Engineer: The target is a bacterial PTS sugar transporter subunit IIB, part of the machinery that brings sugars into the cell and phosphorylates them. The sequence may be one domain of a longer protein: MDFSLVRVDNRLVHGQIIETWLPFLRATRIIVVNDEVASSFFRETVIRMAVPREVDVLVYGVEEFGLSDNARQNEDGRTIVLFSGLNDIMRAFEDGFRFPSLNIGNLYSDDCTLRCSPSVALAATDIAHIRTLLESGVTVELRSVPSDKPLDVRALLAPGNEQGR
The binder is a nanobody of 118 residues, numbered straight along the chain, and it is our first reference: QVQLQESGGGLVQPGGSLRLSCIASGRTSGIDAVGWFRQVPGKERTFVSGIILKNGRTYYVNSVKGRFTISRDRAKNTVYLQMNSLKPEDTAVYYCAAFSLDTQKEYWGQGTQVTVSS

Co-folded model of the target and the binder:
């Protein structure tokens, strides 16, 4: 079974995840894939304590995740997988992590080439990563919370939208 | 910005007690958790205890369970670490840290020295 949500979010686990995505998906597990969190007992502990008790939290470094059984096995499909940026998701993808769709919830870049929404600003490297995922058959949507209308990124990458106005 | 200030450190005999205070000021409404860390010279800071401000849930590393208690006073914007039955092994600089889930930012105090020696 596929994961319920594979999402890029600079803030990883925060109010939007805890209060909207978890109940909307009825998720039983969150996987946080991030090298800084995996090496910070404090950040990992805060996440585990802030998430509802009945939801399992797993924390991996990026390479560790990409090579893990959890990257390839999802028996009940009620799992949210979180990355803080597109670079890390591509690193896991290169290690064999596969998914049919990607959600971009929050992504800010200092070198913005294309502003897609108040919460999503893409650099040229982000756009290149998205194009690679699209060419691999992955659908990519912008959607911060479940109540938002999902926006297919292909509409935003069409000629004439790349100026970042 | 959040500023943290620790106080309450000092010299105490083994078996004694100290209470550390961490006072937060600035834009504190976004802080989700406060933790205490300690550092012995030449070693990395290690986590001691933490509290989630929204629901009051607490955590302790095994070496301090039953001896240390973390608590908060919401009115004073202060987190305490009550340290009882102190051992020489507890000697360290103790740091207060705060964390925001929404911004992923960590804030650190300047530290307070605790010395347990006969």
């Amino acid at each position: 079974m596929d994961f319920s949500l594979v999402r890029v979010d600079n803030r990883l686990v925060h109010g939007q995840i805890i209060e909207t995505w978890l109940p909307f998906l009825r998720a039983t597990r969150i996987i946080v894939v991030n090298d800084e969190v995996a090496s910070s007992f404090f950040r990992e502990t805060v996440i585990r304590m802030a998430v509802p008790r009945e939801v399992d939290v797993l924390v991996y470094g990026v390479e560790e995740f990409g090579l893990s059984d959890n990257a390839r096995q999802n028996e009940d499909g009620r799992t949210i997988v979180l990355f803080s940026g597109l670079n890390d998701i591509m690193r896991a993808f290169e290690d064999g992590f596969r998914f049919p769709s990607l959600n971009i919830g929050n992504l800010y870049s200092d070198d913005c080439t294309l502003r897609c929404s108040p919460s999503v600003a893409l650099a040229a490297t982000d756009i290149a990563h998205i194009r690679t995922l699209l060419e691999s058959g992955v659908t990519v949507e912008l959607r911060s919370v479940p109540s938002d209308k999902p926006l297919d990124v292909r509409a935003l990458l069409a000629p004439g939208n790349e100026q970042g106005r | 910005q959040v500023q943290l200030q620790e106080s309450g450190g000092g010299l105490v005999q083994p078996g004694g007690s100290l209470r550390l205070s961490c006072i937060a000021s600035g834009r504190t409404s976004g802080i989700d958790a406060v933790g205490w860390f300690r550092q012995v010279p030449g070693k990395e800071r290690t986590f001691v205890s933490g509290i989630i401000l929204k629901n009051g849930r607490t955590y302790y590393v095994n070496s301090v369970k039953g001896r240390f208690t973390i608590s908060r006073d919401r009115a004073k914007n202060t987190v305490y670490l009550q340290m009882n039955s102190l051992k020489p092994e507890d000697t360290a600089v103790y740091y207060c840290a705060a964390f925001s889930l929404d911004t992923q930012k960590e804030y650190w105090g300047q530290g307070t020295q605790v010395t347990v020696s006969s």
What does the site look like?

Analyst: It is mostly a greasy helical surface, with the target's Phe41, Phe42, Val46, Met49 and Ala50 at its heart. Around it lie charged and polar groups, including the target's Arg11, Arg43 and Arg53. The binder's Phe37, Phe47 and Phe99 cover Phe42, its Tyr59 lies on Met49, and its Gln104 hydrogen-bonds to Arg11 and Arg43. No binder discussed here has been made or tested: the structures are modelled, and every effect on binding is a prediction.

Engineer: Take R57Q/F99Y, in CDR2 and CDR3. Is this double replacement bad news for binding?

Analyst: Yes, predicted bad news; the mutant ranks below the reference, which stays. In the reference, the binder's Arg57 packs against the target's Met49 and hydrogen-bonds to its backbone, while Phe99 nestles against Phe42, Arg43 and Val46. With both replaced, the model finds no dependable pose. Perhaps tyrosine's added hydroxyl sits poorly beside such nonpolar neighbours, but the pair can't be separated.

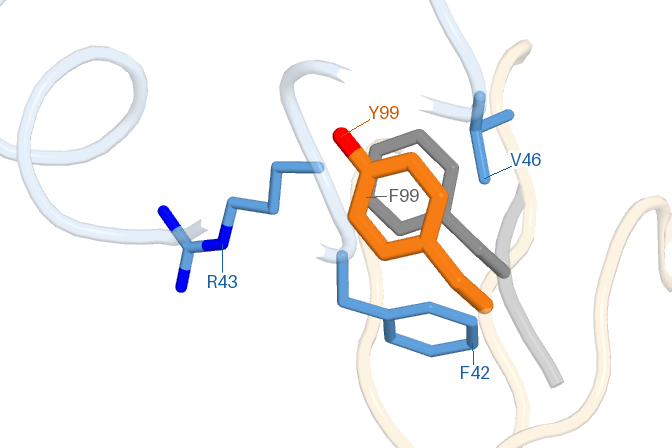
Close-up of F99Y, with the old side chain in gray, the new one in orange, and the target's Phe42, Arg43 and Val46 in blue. In every panel, a dashed line is a polar contact in that particular model; the description keeps to bonds found in a majority of the models.

Engineer: Next, V34L/G35Y/Y59F: two neighbours in CDR1 and one residue in CDR2. Is this mutant a stronger binder than the reference, or a weaker one?

Analyst: A weaker one, by prediction, so the reference is unchanged. Val34 and Gly35 of the binder only graze the target's Phe42, whereas Tyr59 lies across Phe41, Thr45 and Met49. The mutant's pose is too uncertain to read new contacts from. One possible reason is size: tyrosine is far larger than the glycine it replaces at 35.

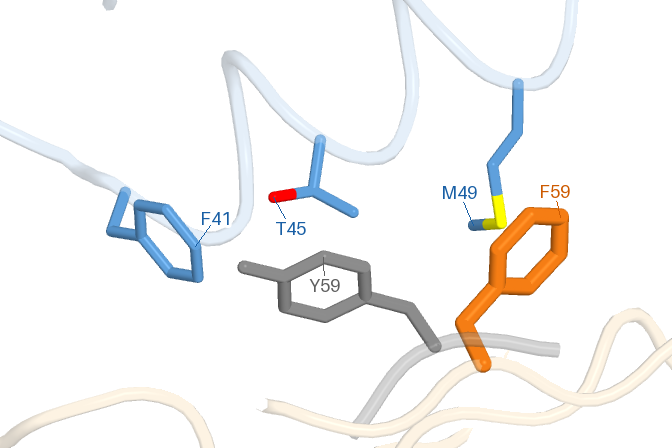
Close-up of Y59F, with the target's Phe41, Thr45 and Met49.

Engineer: What does N55L/R57Q, both in CDR2, do to the interaction with the target?

Analyst: It is expected to loosen it, and the reference stays. Asn55 has only a marginal contact with the target's Met49, so Arg57, with its packing and hydrogen bond there, has more to lose. Glutamine is shorter and uncharged, which may cost some of that contact. The modelled pose is unreliable, though, and doesn't show which replacement matters.

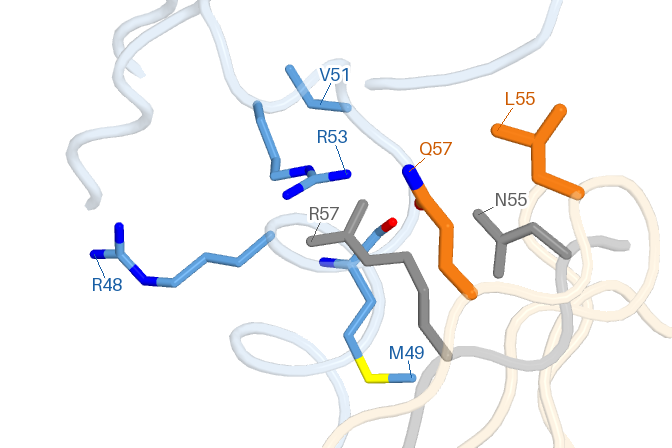
Close-up of R57Q and N55L, with the target's Arg48, Met49, Val51 and Arg53.

Engineer: A33V/F99Y puts a larger aliphatic residue in CDR1 and a tyrosine in CDR3. Bad news for the binder?

Analyst: Yes, the prediction is weaker binding, and the reference is kept. The binder's Ala33 touches the target's Val46, and Phe99 covers Phe42, Arg43 and Val46. No trustworthy pose emerges for the mutant. Valine is still nonpolar, so the hydroxyl at 99 is the likelier misfit, though nothing here isolates it.

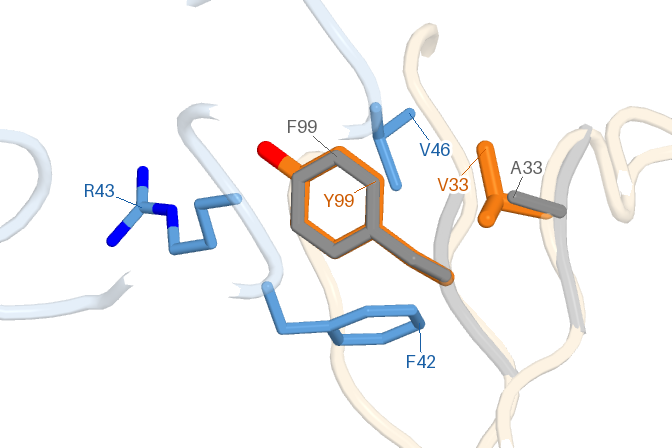
Close-up of F99Y and A33V, the variant laid onto the earlier design's pose, with the target's Phe42, Arg43 and Val46.

Engineer: Now G35M/L101W, one replacement in CDR1 and one in CDR3. Stronger or weaker than the reference?

Analyst: Stronger, and by a large predicted margin; this mutant becomes the reference. Gly35 has almost no contact, but Met35 packs on the target's Phe42, Val46 and Met49. Leu101 touches only Val46, while Trp101 spreads over Val13, His14, Val46, Ile47 and Ala50. The binder's Asp102 also gains a salt bridge with Arg11. More nonpolar surface against a greasy patch is a sensible explanation, but the two replacements share the credit.

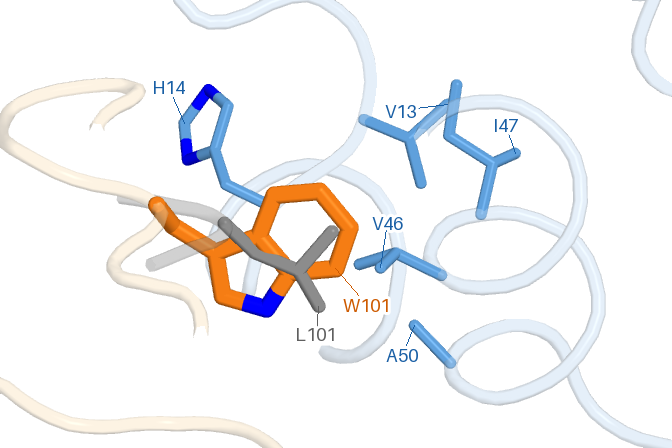
Close-up of L101W, with the target's Val13, His14, Val46, Ile47 and Ala50.

Engineer: On that new reference, what does M35W/T58E/F99Y do to the interaction?

Analyst: It loosens it badly, according to the prediction, so the reference holds. Met35 and Phe99 both lie on the target's Phe42 and Val46, while Thr58 in CDR2 just brushes Arg53. The model can't place the mutant with confidence. Tryptophan may simply be too bulky where methionine fits, but three replacements arrive together.

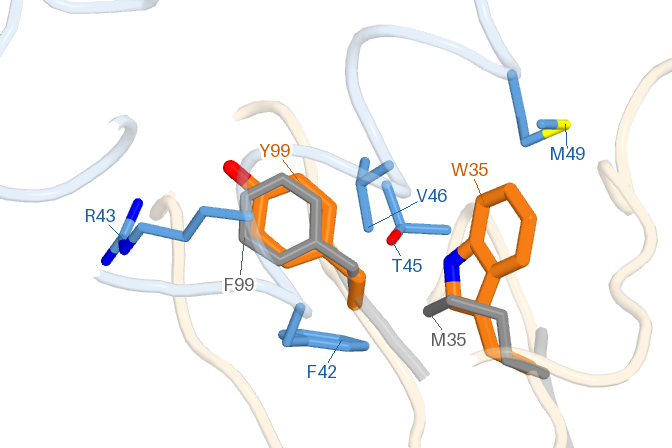
Close-up of M35W and F99Y, with the target's Phe42, Arg43, Thr45, Val46 and Met49.

Engineer: I'd like to ask about G50Q/T58A/A98D, two replacements in CDR2 and one in CDR3. Is it bad news?

Analyst: Yes, very bad news as predicted, and the reference stays. All three original residues make only slight contacts: the binder's Gly50 with Met49, Thr58 with Arg53, Ala98 with Phe42. Losing those touches hardly explains so large a drop. A likelier cause is what arrives, such as a charged aspartate close to nonpolar Phe42, but with no firm pose that remains a guess.

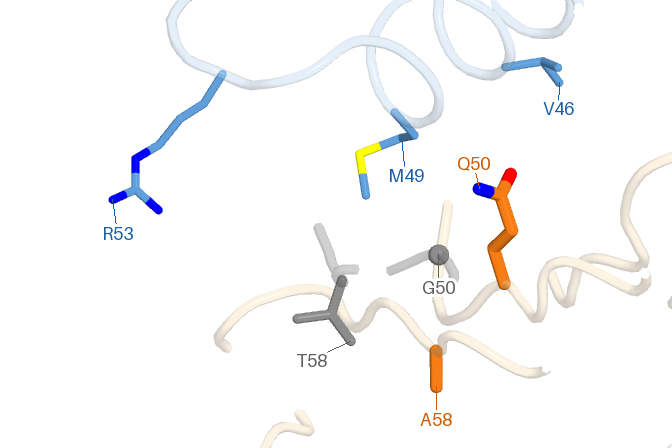
Close-up of G50Q and T58A, with the target's Val46, Met49 and Arg53.

Engineer: A33V/N55L swaps in two aliphatic side chains, in CDR1 and CDR2. Which way does this mutant go against the reference?

Analyst: It is predicted to be the stronger binder, and it takes over as the reference. Neither original residue has a steady contact in the previous reference. Val33 now packs on the target's Met49, which suits a nonpolar side chain, while Leu55 only skims Glu19. There are costs: the binder's Lys54 loses its salt bridge with Glu19, and Lys65 comes close to Arg53, which has the same charge. The gain belongs to the pair.

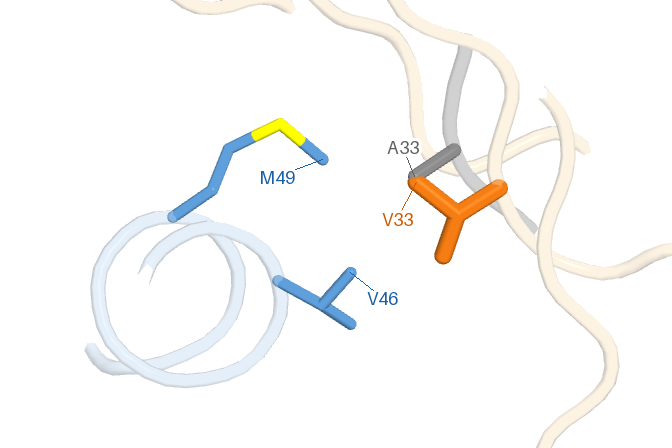
Close-up of A33V, with the target's Val46 and Met49.

Engineer: What about Y59F/E106L, in CDR2 and CDR3? What happens to the interaction?

Analyst: It loosens greatly in the prediction, so the reference is retained. Phe59 still packs on the target's Met49, and Leu106 still packs on Phe42, as Glu106 does. What disappears is Tyr59's hydrogen bond to the backbone of Met49, since phenylalanine has no hydroxyl to make it. That fits the direction, but may not account for the full size of the drop.

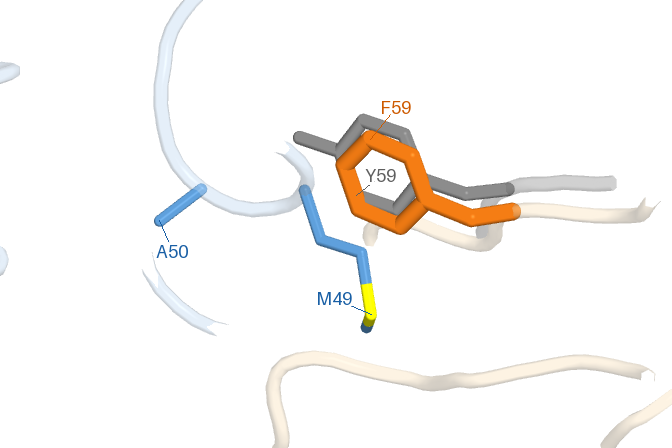
Close-up of Y59F, with the target's Met49 and Ala50.

Engineer: M35G/Q104N trims a side chain in CDR1 and shortens one in CDR3. Is that bad news for binding?

Analyst: Yes, with a large predicted loss; the reference remains. Met35 covers the target's Phe42, Val46 and Met49, and glycine has no side chain to do so. Gln104 packs on Arg43 and hydrogen-bonds to it, and asparagine has a shorter reach. Either could hurt, and the mutant's pose is too doubtful to apportion the blame.

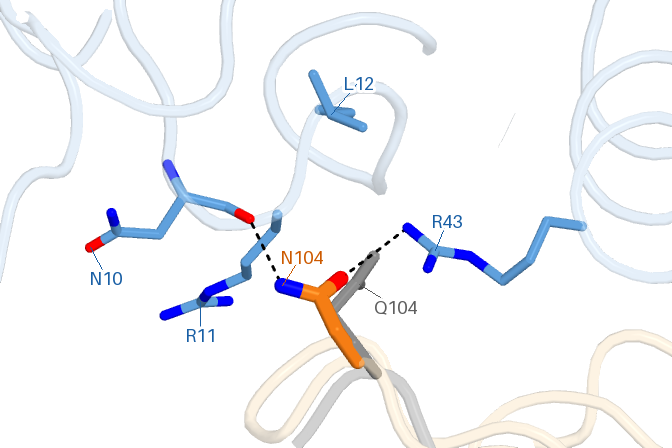
Close-up of Q104N, with the target's Asn10, Arg11, Leu12 and Arg43.

Engineer: L55D/F99D introduces two aspartates, in CDR2 and CDR3. Stronger or weaker?

Analyst: Much weaker, by prediction, and the reference doesn't change. Leu55 has little contact to lose, but Phe99 sits on the target's Phe42, Arg43 and Val46. Although Arg43 might welcome a negative charge, aspartate gives up the aromatic surface that Phe42 and Val46 meet. That is the probable weak point, though no clear pose confirms it.

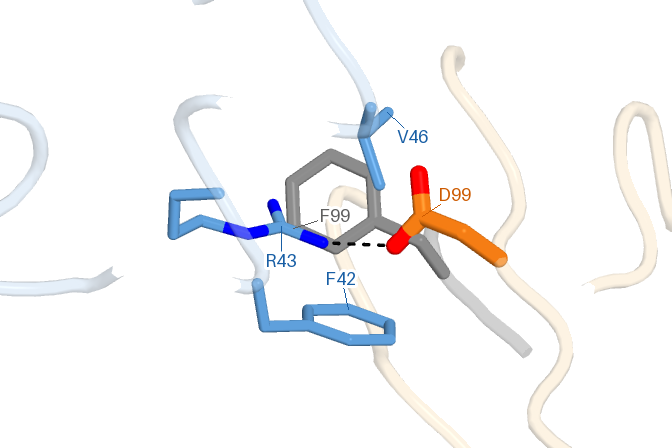
Close-up of F99D, with the target's Phe42, Arg43 and Val46.

Engineer: G50V/F99D keeps that aspartate but pairs it with valine at 50 in CDR2. What does it do to the interaction?

Analyst: The model expects it to loosen severely, so the reference stands. The binder's Gly50 lies right by the target's Met49, where valine's extra bulk may crowd the fit. Phe99's packing is at stake again too. With no settled pose, the two effects can't be told apart.

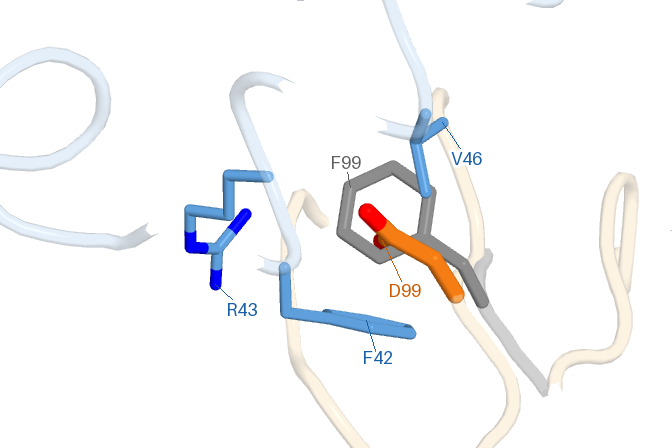
Close-up of F99D, with the target's Phe42, Arg43 and Val46.

Engineer: Then W101L/D102L, side by side in CDR3. Bad news for the binder?

Analyst: Yes, a large predicted setback, and the reference is kept. Trp101 packs on the target's His14, and Asp102 forms a salt bridge with Arg11. Leucine at 102 has no charge to offer that arginine, which is a plausible reason for the loss. The pose is unclear, and the change at 101 may contribute.

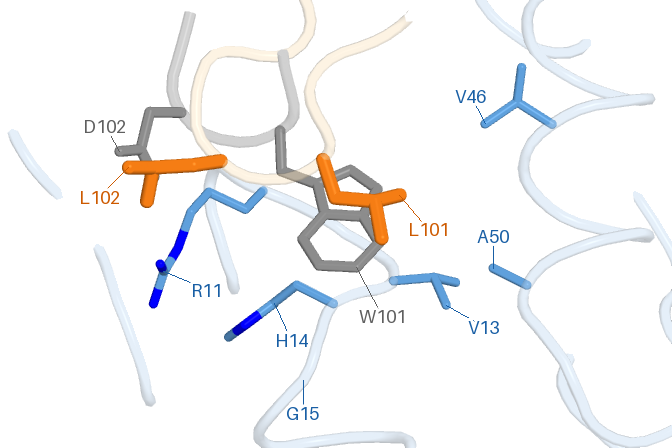
Close-up of W101L and D102L, with the target's Arg11, Val13, His14, Gly15, Val46 and Ala50.

Engineer: I52N/R57Q/W101L makes two replacements in CDR2 and one in CDR3. How does this mutant compare with the reference?

Analyst: It is a stronger binder by prediction, and becomes the reference. Ile52 packs on the target's Ala50; Asn52 instead hydrogen-bonds to the backbone of Met49. Arg57 barely meets Ile18 and Ala50, while Gln57 packs on Pro52 and Arg53 and hydrogen-bonds to Arg53's backbone. Leu101 keeps contact with His14 and adds Ala50. Polar amide side chains suit exposed backbone, a fair reason for part of the gain, but the three come as a set.

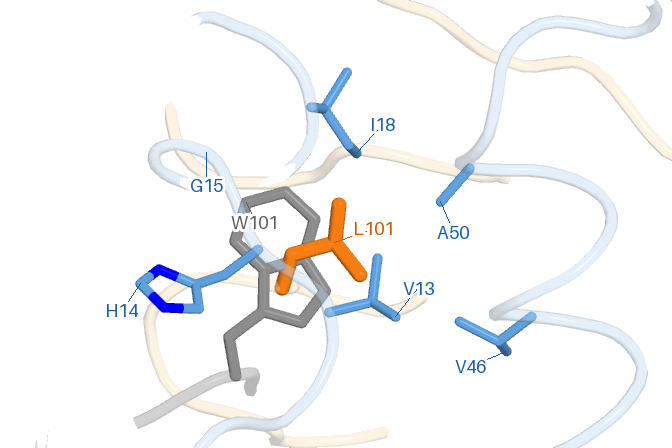
Close-up of W101L, with the target's Val13, His14, Gly15, Ile18, Val46 and Ala50.

Engineer: N52I/A97L restores isoleucine in CDR2 and enlarges an alanine in CDR3. What is the effect on the interaction?

Analyst: A marked loosening is predicted, and the reference stays. Isoleucine can't replace Asn52's side-chain hydrogen bond to the backbone of the target's Met49. Ala97 only just reaches Phe42, and the larger leucine may not fit. The pose is not dependable, so the split is unknown.

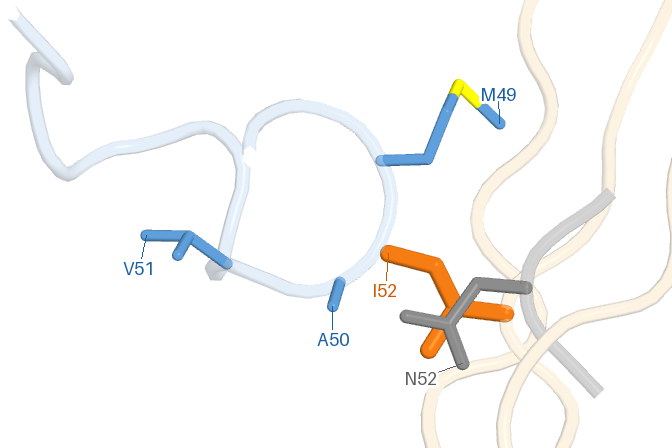
Close-up of N52I, with the target's Met49, Ala50 and Val51.

Engineer: G50N/T58N places two asparagines in CDR2. Is it bad news?

Analyst: Yes, strongly so in the prediction; the reference holds. Yet Asn50 packs on the target's Met49, Asn58 keeps the backbone hydrogen bond to Arg53, and the binder's Gln57 and Tyr59 gain hydrogen bonds. Against that, Val33 loses Val46, and Met35 and Phe47 both lose Met49. Asparagine's bulk at 50 may disturb that nonpolar packing, but the contacts don't fully explain so large a fall.

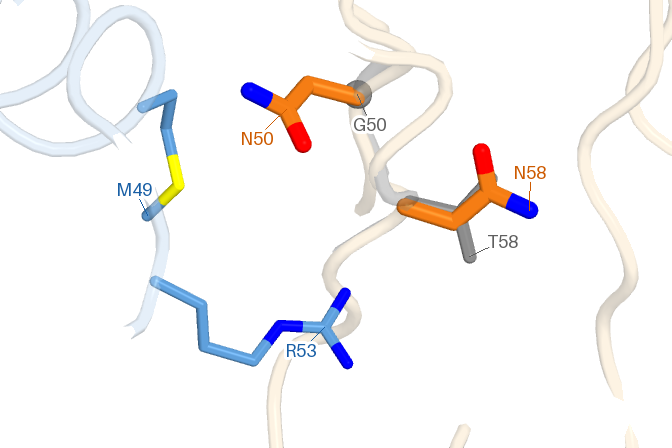
Close-up of T58N and G50N, with the target's Met49 and Arg53.

Engineer: And V33N/Y59H, in CDR1 and CDR2: a stronger binder or a weaker one?

Analyst: Weaker, as modelled, so the reference is still the one to keep. Asn33 gains a hydrogen bond to the backbone of the target's Val46 and stays on Met49, but no longer packs on Val46. His59 still packs on Met49. Giving up a nonpolar side chain on a greasy patch may outweigh the new bond, though the histidine could matter too.

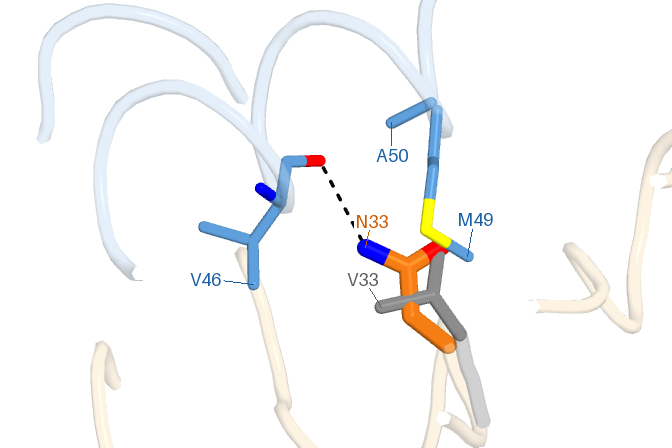
Close-up of V33N, with the target's Val46, Met49 and Ala50.

Engineer: So which design comes out on top overall?

Analyst: The I52N/R57Q/W101L mutant, predicted to be far better than the starting nanobody. It differs from the start by A33V, G35M, I52N, N55L and R57Q; position 101 is back to leucine. Its sequence: QVQLQESGGGLVQPGGSLRLSCIASGRTSGIDVVMWFRQVPGKERTFVSGINLKLGQTYYVNSVKGRFTISRDRAKNTVYLQMNSLKPEDTAVYYCAAFSLDTQKEYWGQGTQVTVSS

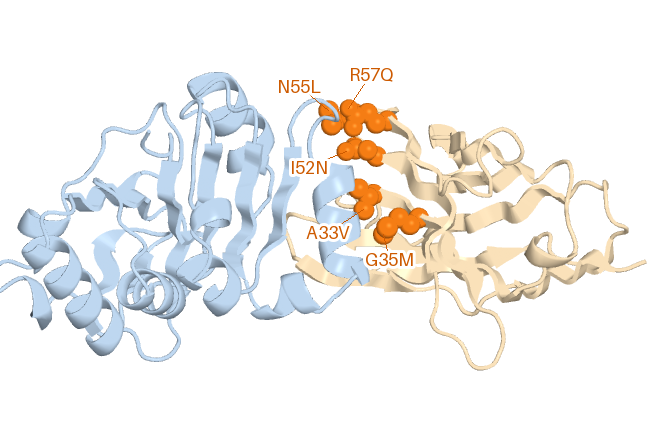
The whole complex, with the target in pale blue, the binder in pale orange, and the side chains that differ from the start as orange spheres.

Engineer: What does this target want from a binder?

Analyst: The predictions favor a nonpolar core over the target's Phe42, Val46 and Met49: valine at 33, methionine at 35 and phenylalanine at 99, supported by Phe37 and Phe47. Both tyrosine and aspartate at 99 appear only in losing mutants, always alongside other replacements. At 35, glycine, tyrosine and tryptophan also fare worse, again in combinations.

Around that core, polar groups should match the target's edge. Asn52 and Gln57 reach backbone at Met49 and Arg53, Asp102 pairs with Arg11, and Gln104 serves Arg11 and Arg43. Gln57 appears in losing mutants as well, so its value seems to depend on its partners. So does that of Leu55, which touches Pro52 in the best design. Leucine at 101 is enough there, covering His14 and Ala50.

Glycine is the cautious choice at 50, since glutamine, valine and asparagine all appear in losing mutants, and tyrosine at 59 is worth keeping for a similar reason. Above all, avoid putting charge or unneeded bulk into the greasy centre, and don't judge a design by its number of hydrogen bonds: the predictions show new ones arriving while the core packing, and the ranking, gets worse.